Researcher: How does a minibinder grip a site that combines an exposed strand edge, hydrophobic side chains and an acidic helix? The target is a barstar (barnase inhibitor) domain-containing protein.

Its sequence is: MTQDPAGRTVVTIDLDGVTDKAGLMDRCARALDLPEWFGRNWDALAEVLSDHSLWPEHAEERGLLIVVRGWGEYARARPEEWEVAEEVFAEATDRAAGLFVSLG

The starting binder is: PSLEELKAALRERIAEALEEEGYGISAARIAEVAEAVMARQFPDLERIYELHIVPAPKGLVHIYLLHKRTGRLEFLYAYRAERKRLWRN

Backbone model:
């Protein structure tokens, strides 16, 4: 029996230099290739993160790991807003089978 | 020691270090503490696994090990992060 060579699909969201909601939404949209109709608000983000049909090719079968990097500056600059982002990530992870959102 | 014994020891050392920090620490601090424990005390595990901090409901942060070769995520520990507000939009 051959070992499954494919692990989870990994997408990195790089928040380096980003300290507000608009910047976060832009980096998420770019990293996940989100459609133009993405509403760029917290509820919309939770919905699109947990929507298997919007995941990268093959991610539904393999699982999706989203690694959010460079978030420390945001957390220091706007801690209350960053806590909202953490809640959205937790909600998405909880909703969608096969999804983990890591604060890597 | 076996791989499973090393992972159990890692969990124990992370738990001890976080208990010393106390409550009311941020997810960022939890990540910093857990990474430091792994890097300083468990280099053999660090060669095999990445440590990942995953937000979870009710103010929890879950710590997972990601196997670098297979991509398997394995739950290691949970700790409460300070999160005060859930207001949004």
């Amino acid at each position: 029996m051959t070992q499954d060579p494919a692990g989870r699909t990994v997408v990195t969201i790089d928040l380096d230099g980003v300290t507000d909601k608009a910047g976060l939404m832009d980096r998420c949209a770019r990293a996940l290739d989100l459609p133009e109709w993405f509403g760029r608000n917290w509820d919309a983000l939770a919905e699109v993160l947990s929507d298997h049909s919007l995941w990268p090719e093959h991610a539904e079968e393999r699982g999706l790991l989203i690694v959010v990097r460079g978030w420390g500056e945001y957390a220091r600059a706007r801690p209350e807003e960053w806590e909202v982002a953490e809640e959205v990530f937790a909600e998405a992870t909880d909703r969608a089978a096969g999804l983990f959102v890591s604060l890597g | 020691p076996s791989l499973e014994e090393l992972k159990a020891a890692l969990r124990e050392r992370i738990a001890e270090a976080l208990e010393e920090e106390g409550y009311g620490i941020s997810a960022a601090r939890i990540a910093e503490v857990a990474e430091a424990v792994m890097a300083r005390q468990f280099p053999d595990l660090e060669r095999i696994y990445e440590l990942h901090i995953v937000p979870a409901p009710k103010g929890l942060v879950h710590i997972y090990l990601l196997h670098k070769r297979t991509g398997r995520l394995e739950f290691l520990y949970a700790y409460r992060a300070e999160r005060k507000r859930l207001w949004r939009n």

Modeller: The binder's first strand pairs with the target's backbone at Leu103, its second helix meets target Trp71, and its basic tail reaches the acidic residues. All structures and outcomes here are computed, plausible but unverified by measurement. Each variant is made from, and compared with, the incumbent, the best design so far.

Researcher: Judge the binder's Ala27 to Leu variant: does predicted binding drop?

Modeller: Yes, sharply. In the second helix, alanine grazes target Trp71, Glu86 and Leu103. Leucine presses against the latter two, but the tail loses contacts with target Trp42, Asp43 and Glu83, which may outweigh that gain.

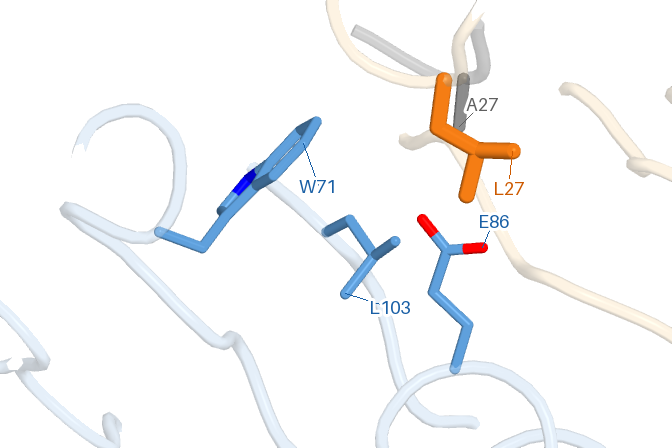
Binder Ala27 to Leu, with the old side chain gray, the new one orange, and target Trp71, Glu86 and Leu103 blue. Here and below, any dashes link polar atoms that lie close in one sampled model; the text goes by what most predictions agree on, which may be fewer bonds.

Researcher: Does Pro55 to Ala, with Asn89 to Leu, weaken or strengthen modelled binding?

Modeller: Weakens it greatly. First-strand Pro55 rests on target Ala90 and Leu103, while terminal Asn89 only brushes the area around target Trp42. The variant has no reliable placement, and neither swap can be blamed alone.

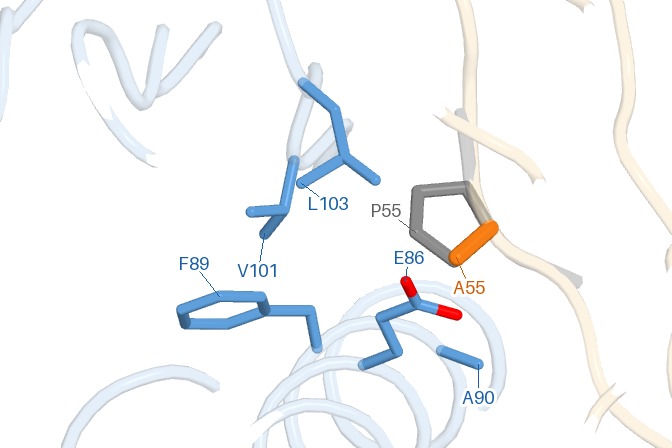
Pro55 to Ala, overlaid on the earlier pose, with target Glu86, Ala90 and Leu103.

Researcher: What's the predicted effect of Tyr64 to Arg on binding?

Modeller: Strongly negative. The second-strand tyrosine lies against target Phe100, whereas arginine finds no lasting partner. The binder shifts, losing contacts with target Val67, Arg8 and Glu86.

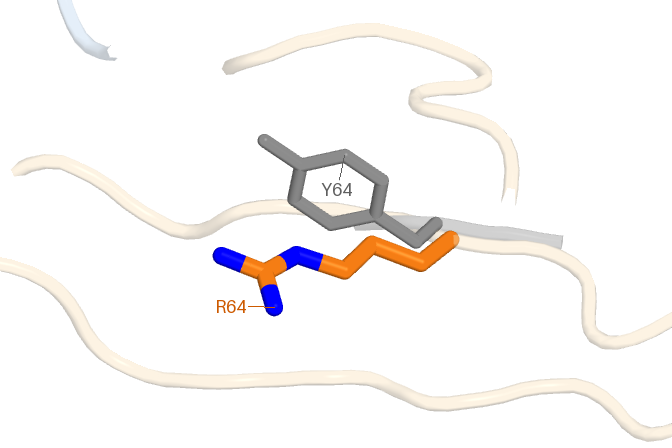
Tyr64 to Arg, with the old binder overlaid on the new pose.

Researcher: Judge Arg83 to Met: does computed binding drop?

Modeller: Yes, it drops. Neutral methionine cannot keep this tail position's salt bridge to target Glu86. Binder Lys84 and Arg88 lose contacts too, suggesting that the charge helps position the tail.

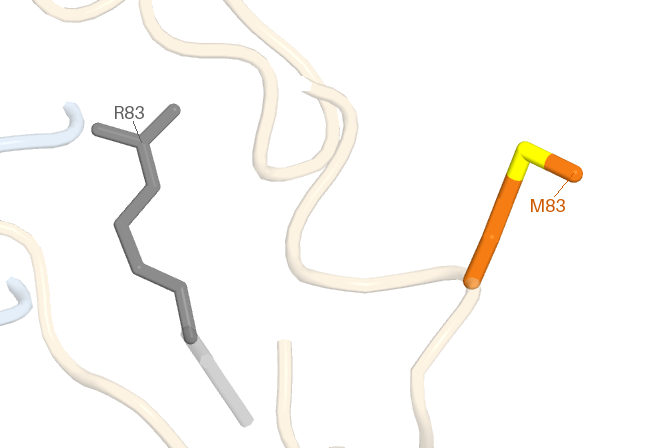
Arg83 to Met, with the old binder overlaid on the new pose.

Researcher: Does Val54 to Leu, with Lys84 to Tyr, weaken or strengthen predicted binding?

Modeller: Weakens it severely. In the incumbent, first-strand Val54 touches target Ser102, and the backbone of Lys84 hydrogen-bonds to target Glu83. With both replaced, no dependable pose emerges to explain the loss.

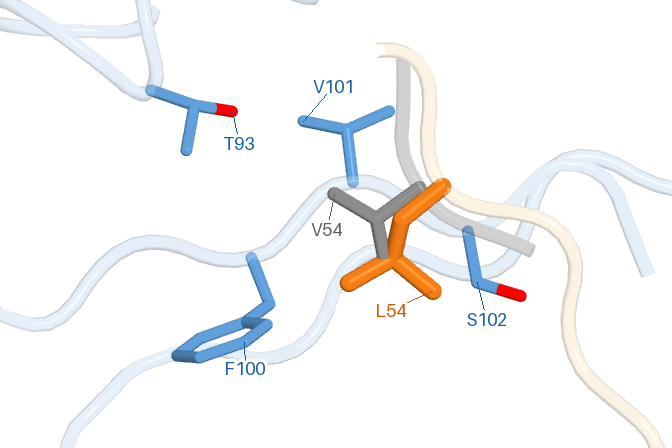
Val54 to Leu beside target Thr93, Phe100, Val101 and Ser102.

Researcher: What's the expected effect of Tyr64 to Thr on binding?

Modeller: Strongly positive, making this the incumbent. Threonine gives up the contact with target Phe100, but binder Glu50 gains a salt bridge to target Arg69, and binder His52 settles against target Leu103 and Gly104. Arginine also gives up that contact, so the difference may be that a short, beta-branched residue suits the strand and lets the sheet seat better.

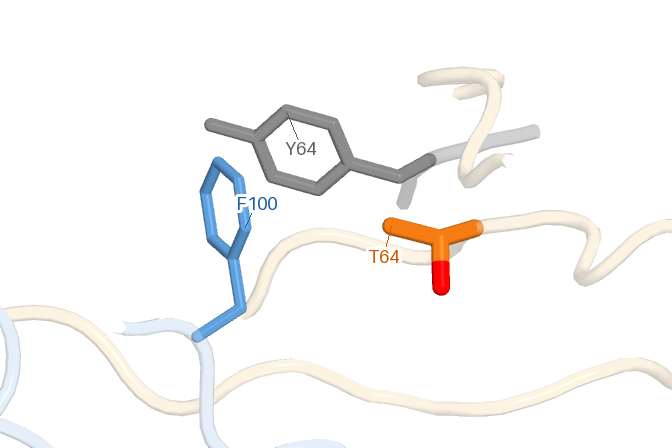
Tyr64 to Thr beside target Phe100.

Researcher: Judge Glu35 to Thr with Ala56 to Gly: does modelled binding drop?

Modeller: No, it climbs, and both swaps join Thr64 in the incumbent. Helix position 35 loses a faint touch on target Gly104, while strand position 56 still skims target Ala90. Elsewhere, binder Val54, Phe75 and Arg88 gain packing on target Val101, Phe100 and Trp42 respectively, though binder Pro57 and Trp87 lose contacts. The credit cannot be divided between the swaps.

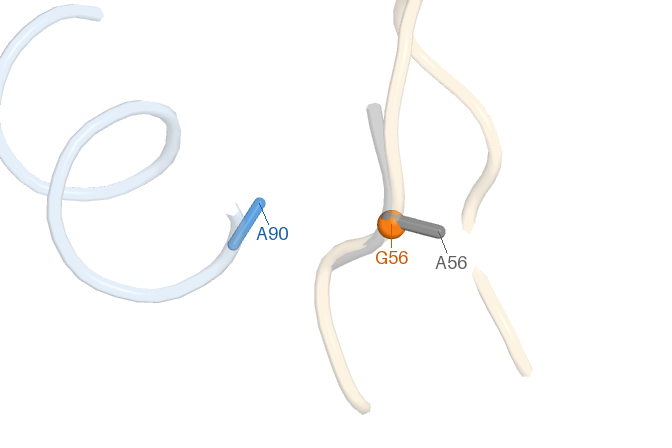
Ala56 to Gly beside target Ala90.

Researcher: Does Ala27 to Leu, with Pro55 to Ile, weaken or strengthen predicted binding?

Modeller: Weakens it. Leucine reaches target Glu86 and Leu103. Isoleucine keeps proline's packing on target Ala90 and Leu103 and, having the backbone NH that proline lacks, pairs with target Val101. Yet the binder moves, and its His52, Ile53 and Val54 each lose a contact along the target's strand.

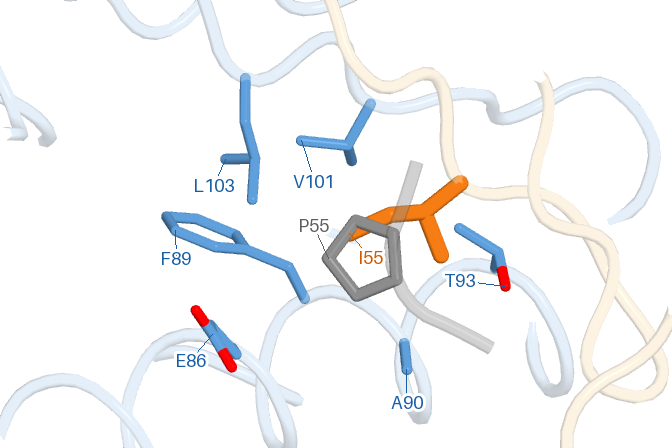
Pro55 to Ile amid target Glu86, Ala90, Val101 and Leu103.

Researcher: What's the computed effect on binding of Ala27 to Tyr with Pro55 to Tyr?

Modeller: Very negative. Tyr27 leans on target Glu86 and Ala90, which proline previously covered, while Tyr55 pairs with the backbone of target Val101. The pose moves again, breaking the salt bridge to target Arg69. The two rings may be too bulky for the original seating.

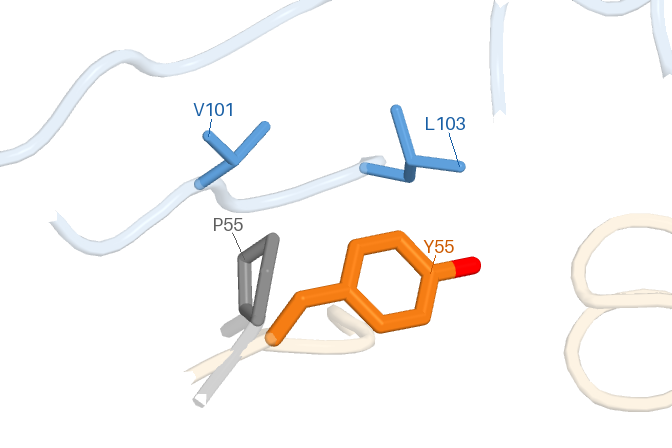
Pro55 to Tyr beside target Val101 and Leu103, with the old binder overlaid on the new pose.

Researcher: Judge Ala27 to Leu alone on this incumbent: does predicted binding drop?

Modeller: Yes, it drops. Alanine's light touch on target Glu86 becomes packing against both Glu86 and Trp71, but binder Ile53 and Pro55 lose contacts. Extra bulk on the helix seems to compete with the first strand for this surface.

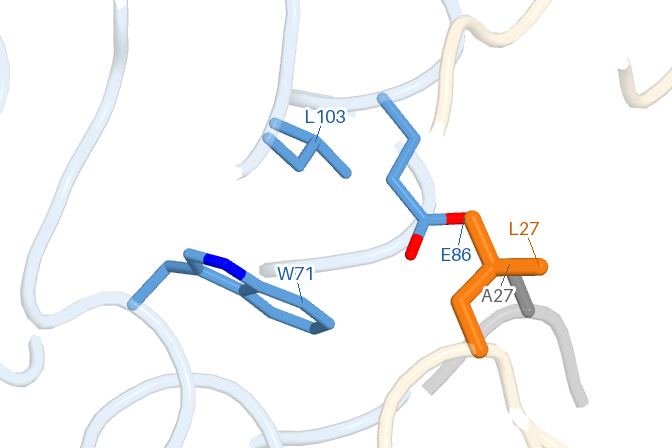
Ala27 to Leu beside target Trp71, Glu86 and Leu103.

Researcher: Does Arg85 to Phe weaken or strengthen modelled binding?

Modeller: Weakens it. This tail arginine forms a salt bridge with target Glu87, lies against target Val84 and hydrogen-bonds through its backbone to target Glu83. Phenylalanine keeps none of these, probably because an uncharged ring suits the acidic surface poorly.

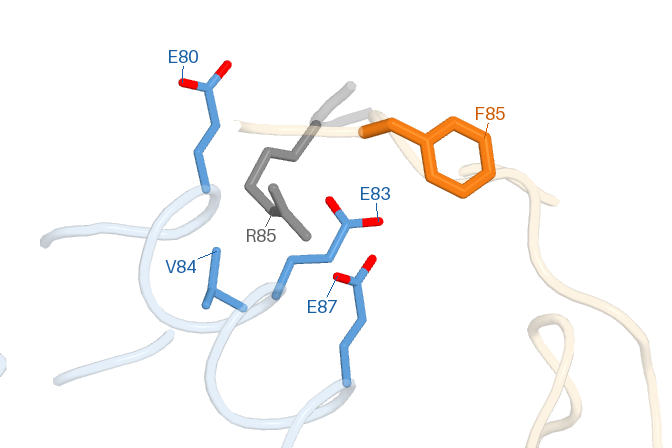
Arg85 to Phe near target Glu80, Glu83, Val84 and Glu87.

Researcher: What's the predicted effect of Val54 to Asp on binding?

Modeller: Strongly negative. Valine sits against target Val101 and Ser102, while aspartate holds no stable contact. The binder shifts, and its Glu50 and His52 lose partners. Burying a carboxylate is costly and aspartate is a poor strand former, so either could contribute.

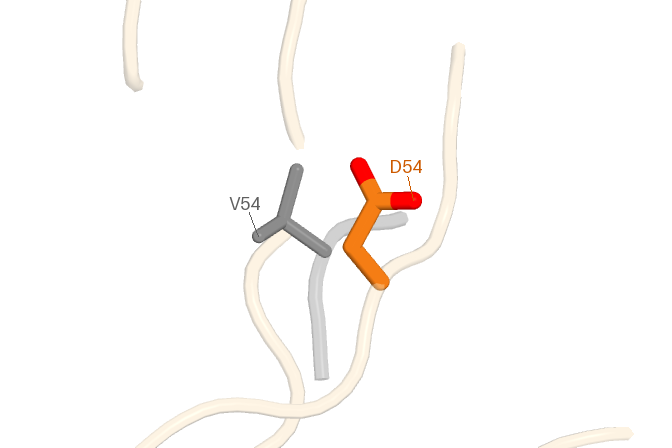
Val54 to Asp, with the old binder overlaid on the new pose.

Researcher: Judge Leu73 to Trp: does expected binding drop?

Modeller: Yes, steeply. Leucine, in the third strand, nestles against target Phe100. The tryptophan variant has no trustworthy pose, so crowding by the larger ring is only a guess.

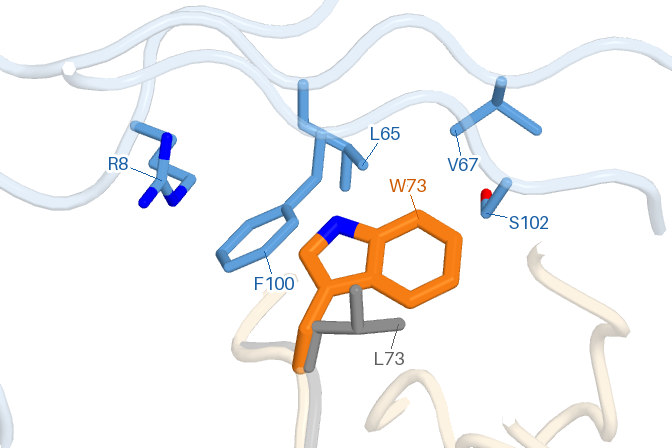
Leu73 to Trp, overlaid on the earlier pose, with target Arg8, Leu65, Val67 and Phe100.

Researcher: Does Arg72 to Asp weaken or strengthen computed binding?

Modeller: Neither; it's about steady, and the incumbent stays. Neither residue at this third-strand position keeps hold of the target, which may be why reversing the charge matters little.

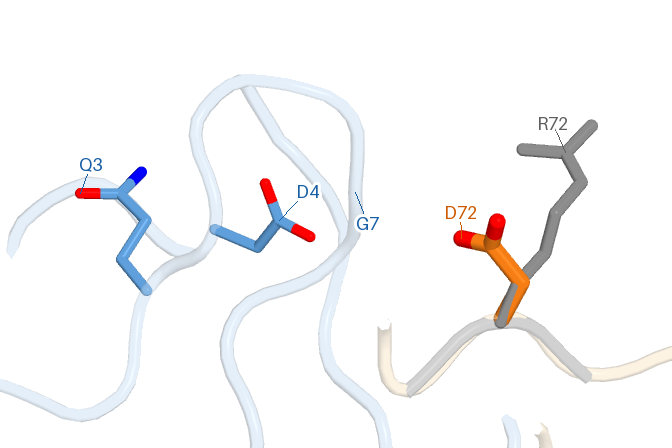
Arg72 to Asp with target Gln3, Asp4 and Gly7.

Researcher: What's the predicted effect on binding of Ala27 to Pro with Arg72 to Glu?

Modeller: Very negative. Pro27 packs against target Glu86 while binder Pro55 loses that contact, and position 72 remains unengaged. Since aspartate is tolerated at 72, proline disturbing the helix is the likelier cause, though the pair doesn't isolate it.

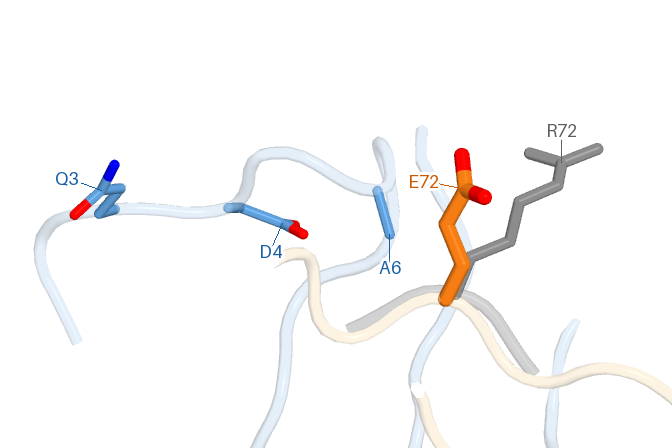
Arg72 to Glu with target Gln3, Asp4 and Ala6.

Researcher: Judge Arg83 to Tyr: does modelled binding drop?

Modeller: Yes, it drops. In this incumbent, arginine forms a salt bridge with target Glu87. Tyrosine instead lies across target Glu83, Glu86 and Glu87, hydrogen-bonding to Glu86. Binder Trp87 takes over from Arg88 against target Trp42, and the salt bridge to target Asp43 goes. The added packing apparently fails to repay the lost charge pairs.

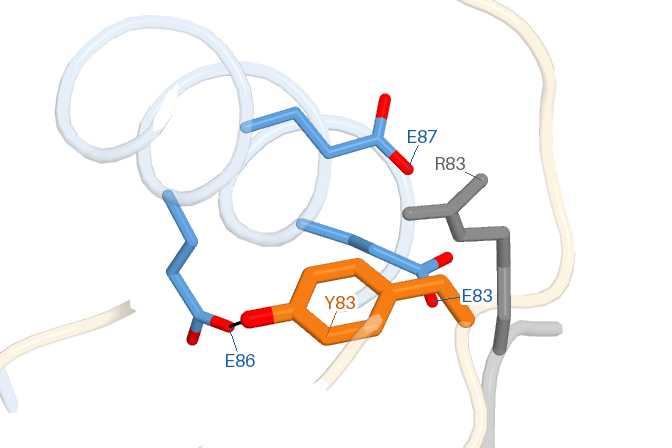
Arg83 to Tyr beside target Glu83, Glu86 and Glu87.

Researcher: Does Pro55 to Ile, with Lys84 to Tyr, weaken or strengthen predicted binding?

Modeller: Weakens it greatly. Isoleucine again adds a backbone bond to target Val101, and Tyr84 trades the bond to target Glu83 for packing on target Glu87 and Ala90. The binder shifts, parting its Glu50 from target Arg69 and its His52 from target Ser102. Either swap may contribute.

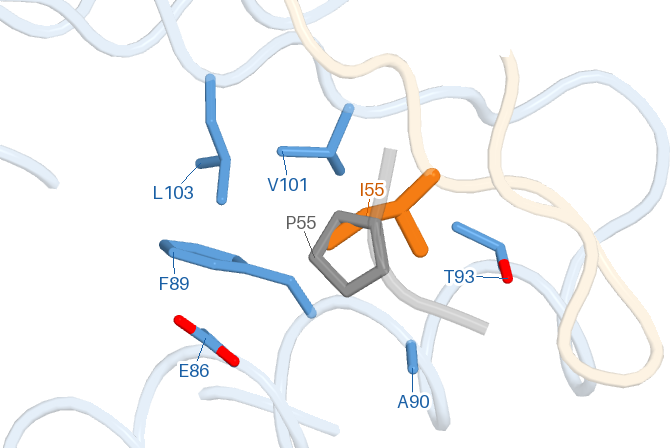
Pro55 to Ile amid target Glu86, Ala90, Val101 and Leu103.

Researcher: Which design ranks highest overall?

Modeller: The one carrying Tyr64 to Thr, Glu35 to Thr and Ala56 to Gly. It ranks far above the start, with a confidently predicted interface.

Its sequence is: PSLEELKAALRERIAEALEEEGYGISAARIAEVATAVMARQFPDLERIYELHIVPGPKGLVHITLLHKRTGRLEFLYAYRAERKRLWRN

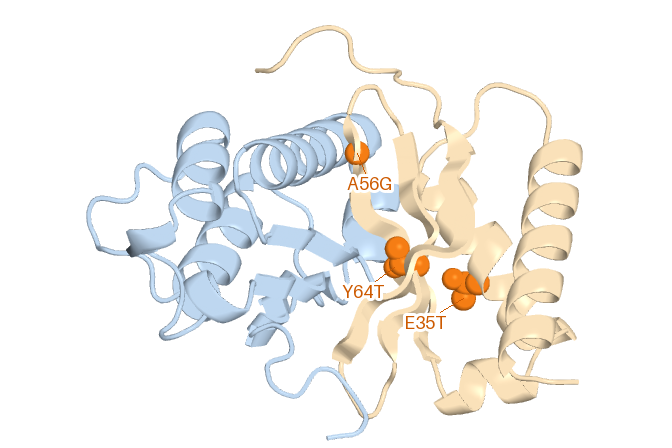
The final complex, with the target pale blue, the binder pale orange and side chains that differ from the start as orange spheres.

Researcher: So what does this target want from a binder?

Modeller: The predictions favor a well-seated first strand: Glu50 opposite target Arg69, His52 hydrogen-bonded to target Ser102, Ile53 paired with target Leu103, and a hydrophobic valine rather than aspartate at 54. They also favor proline at 55, since every variant replacing it shifts or loses its pose, although each carries a second swap.

Around that strand, they favor small alanines on the helix facing target Trp71, threonine over tyrosine or arginine at 64, and Leu73 and Phe75 against target Phe100. In the tail, they favor arginines at 83, 85 and 88 to meet target Glu87, Asp43 and Glu91.

They argue against added bulk at binder positions 27 and 73, and against neutral replacements for Arg83 or Arg85. A new local contact is a poor trade when it unseats the strand or costs the tail its salt bridges.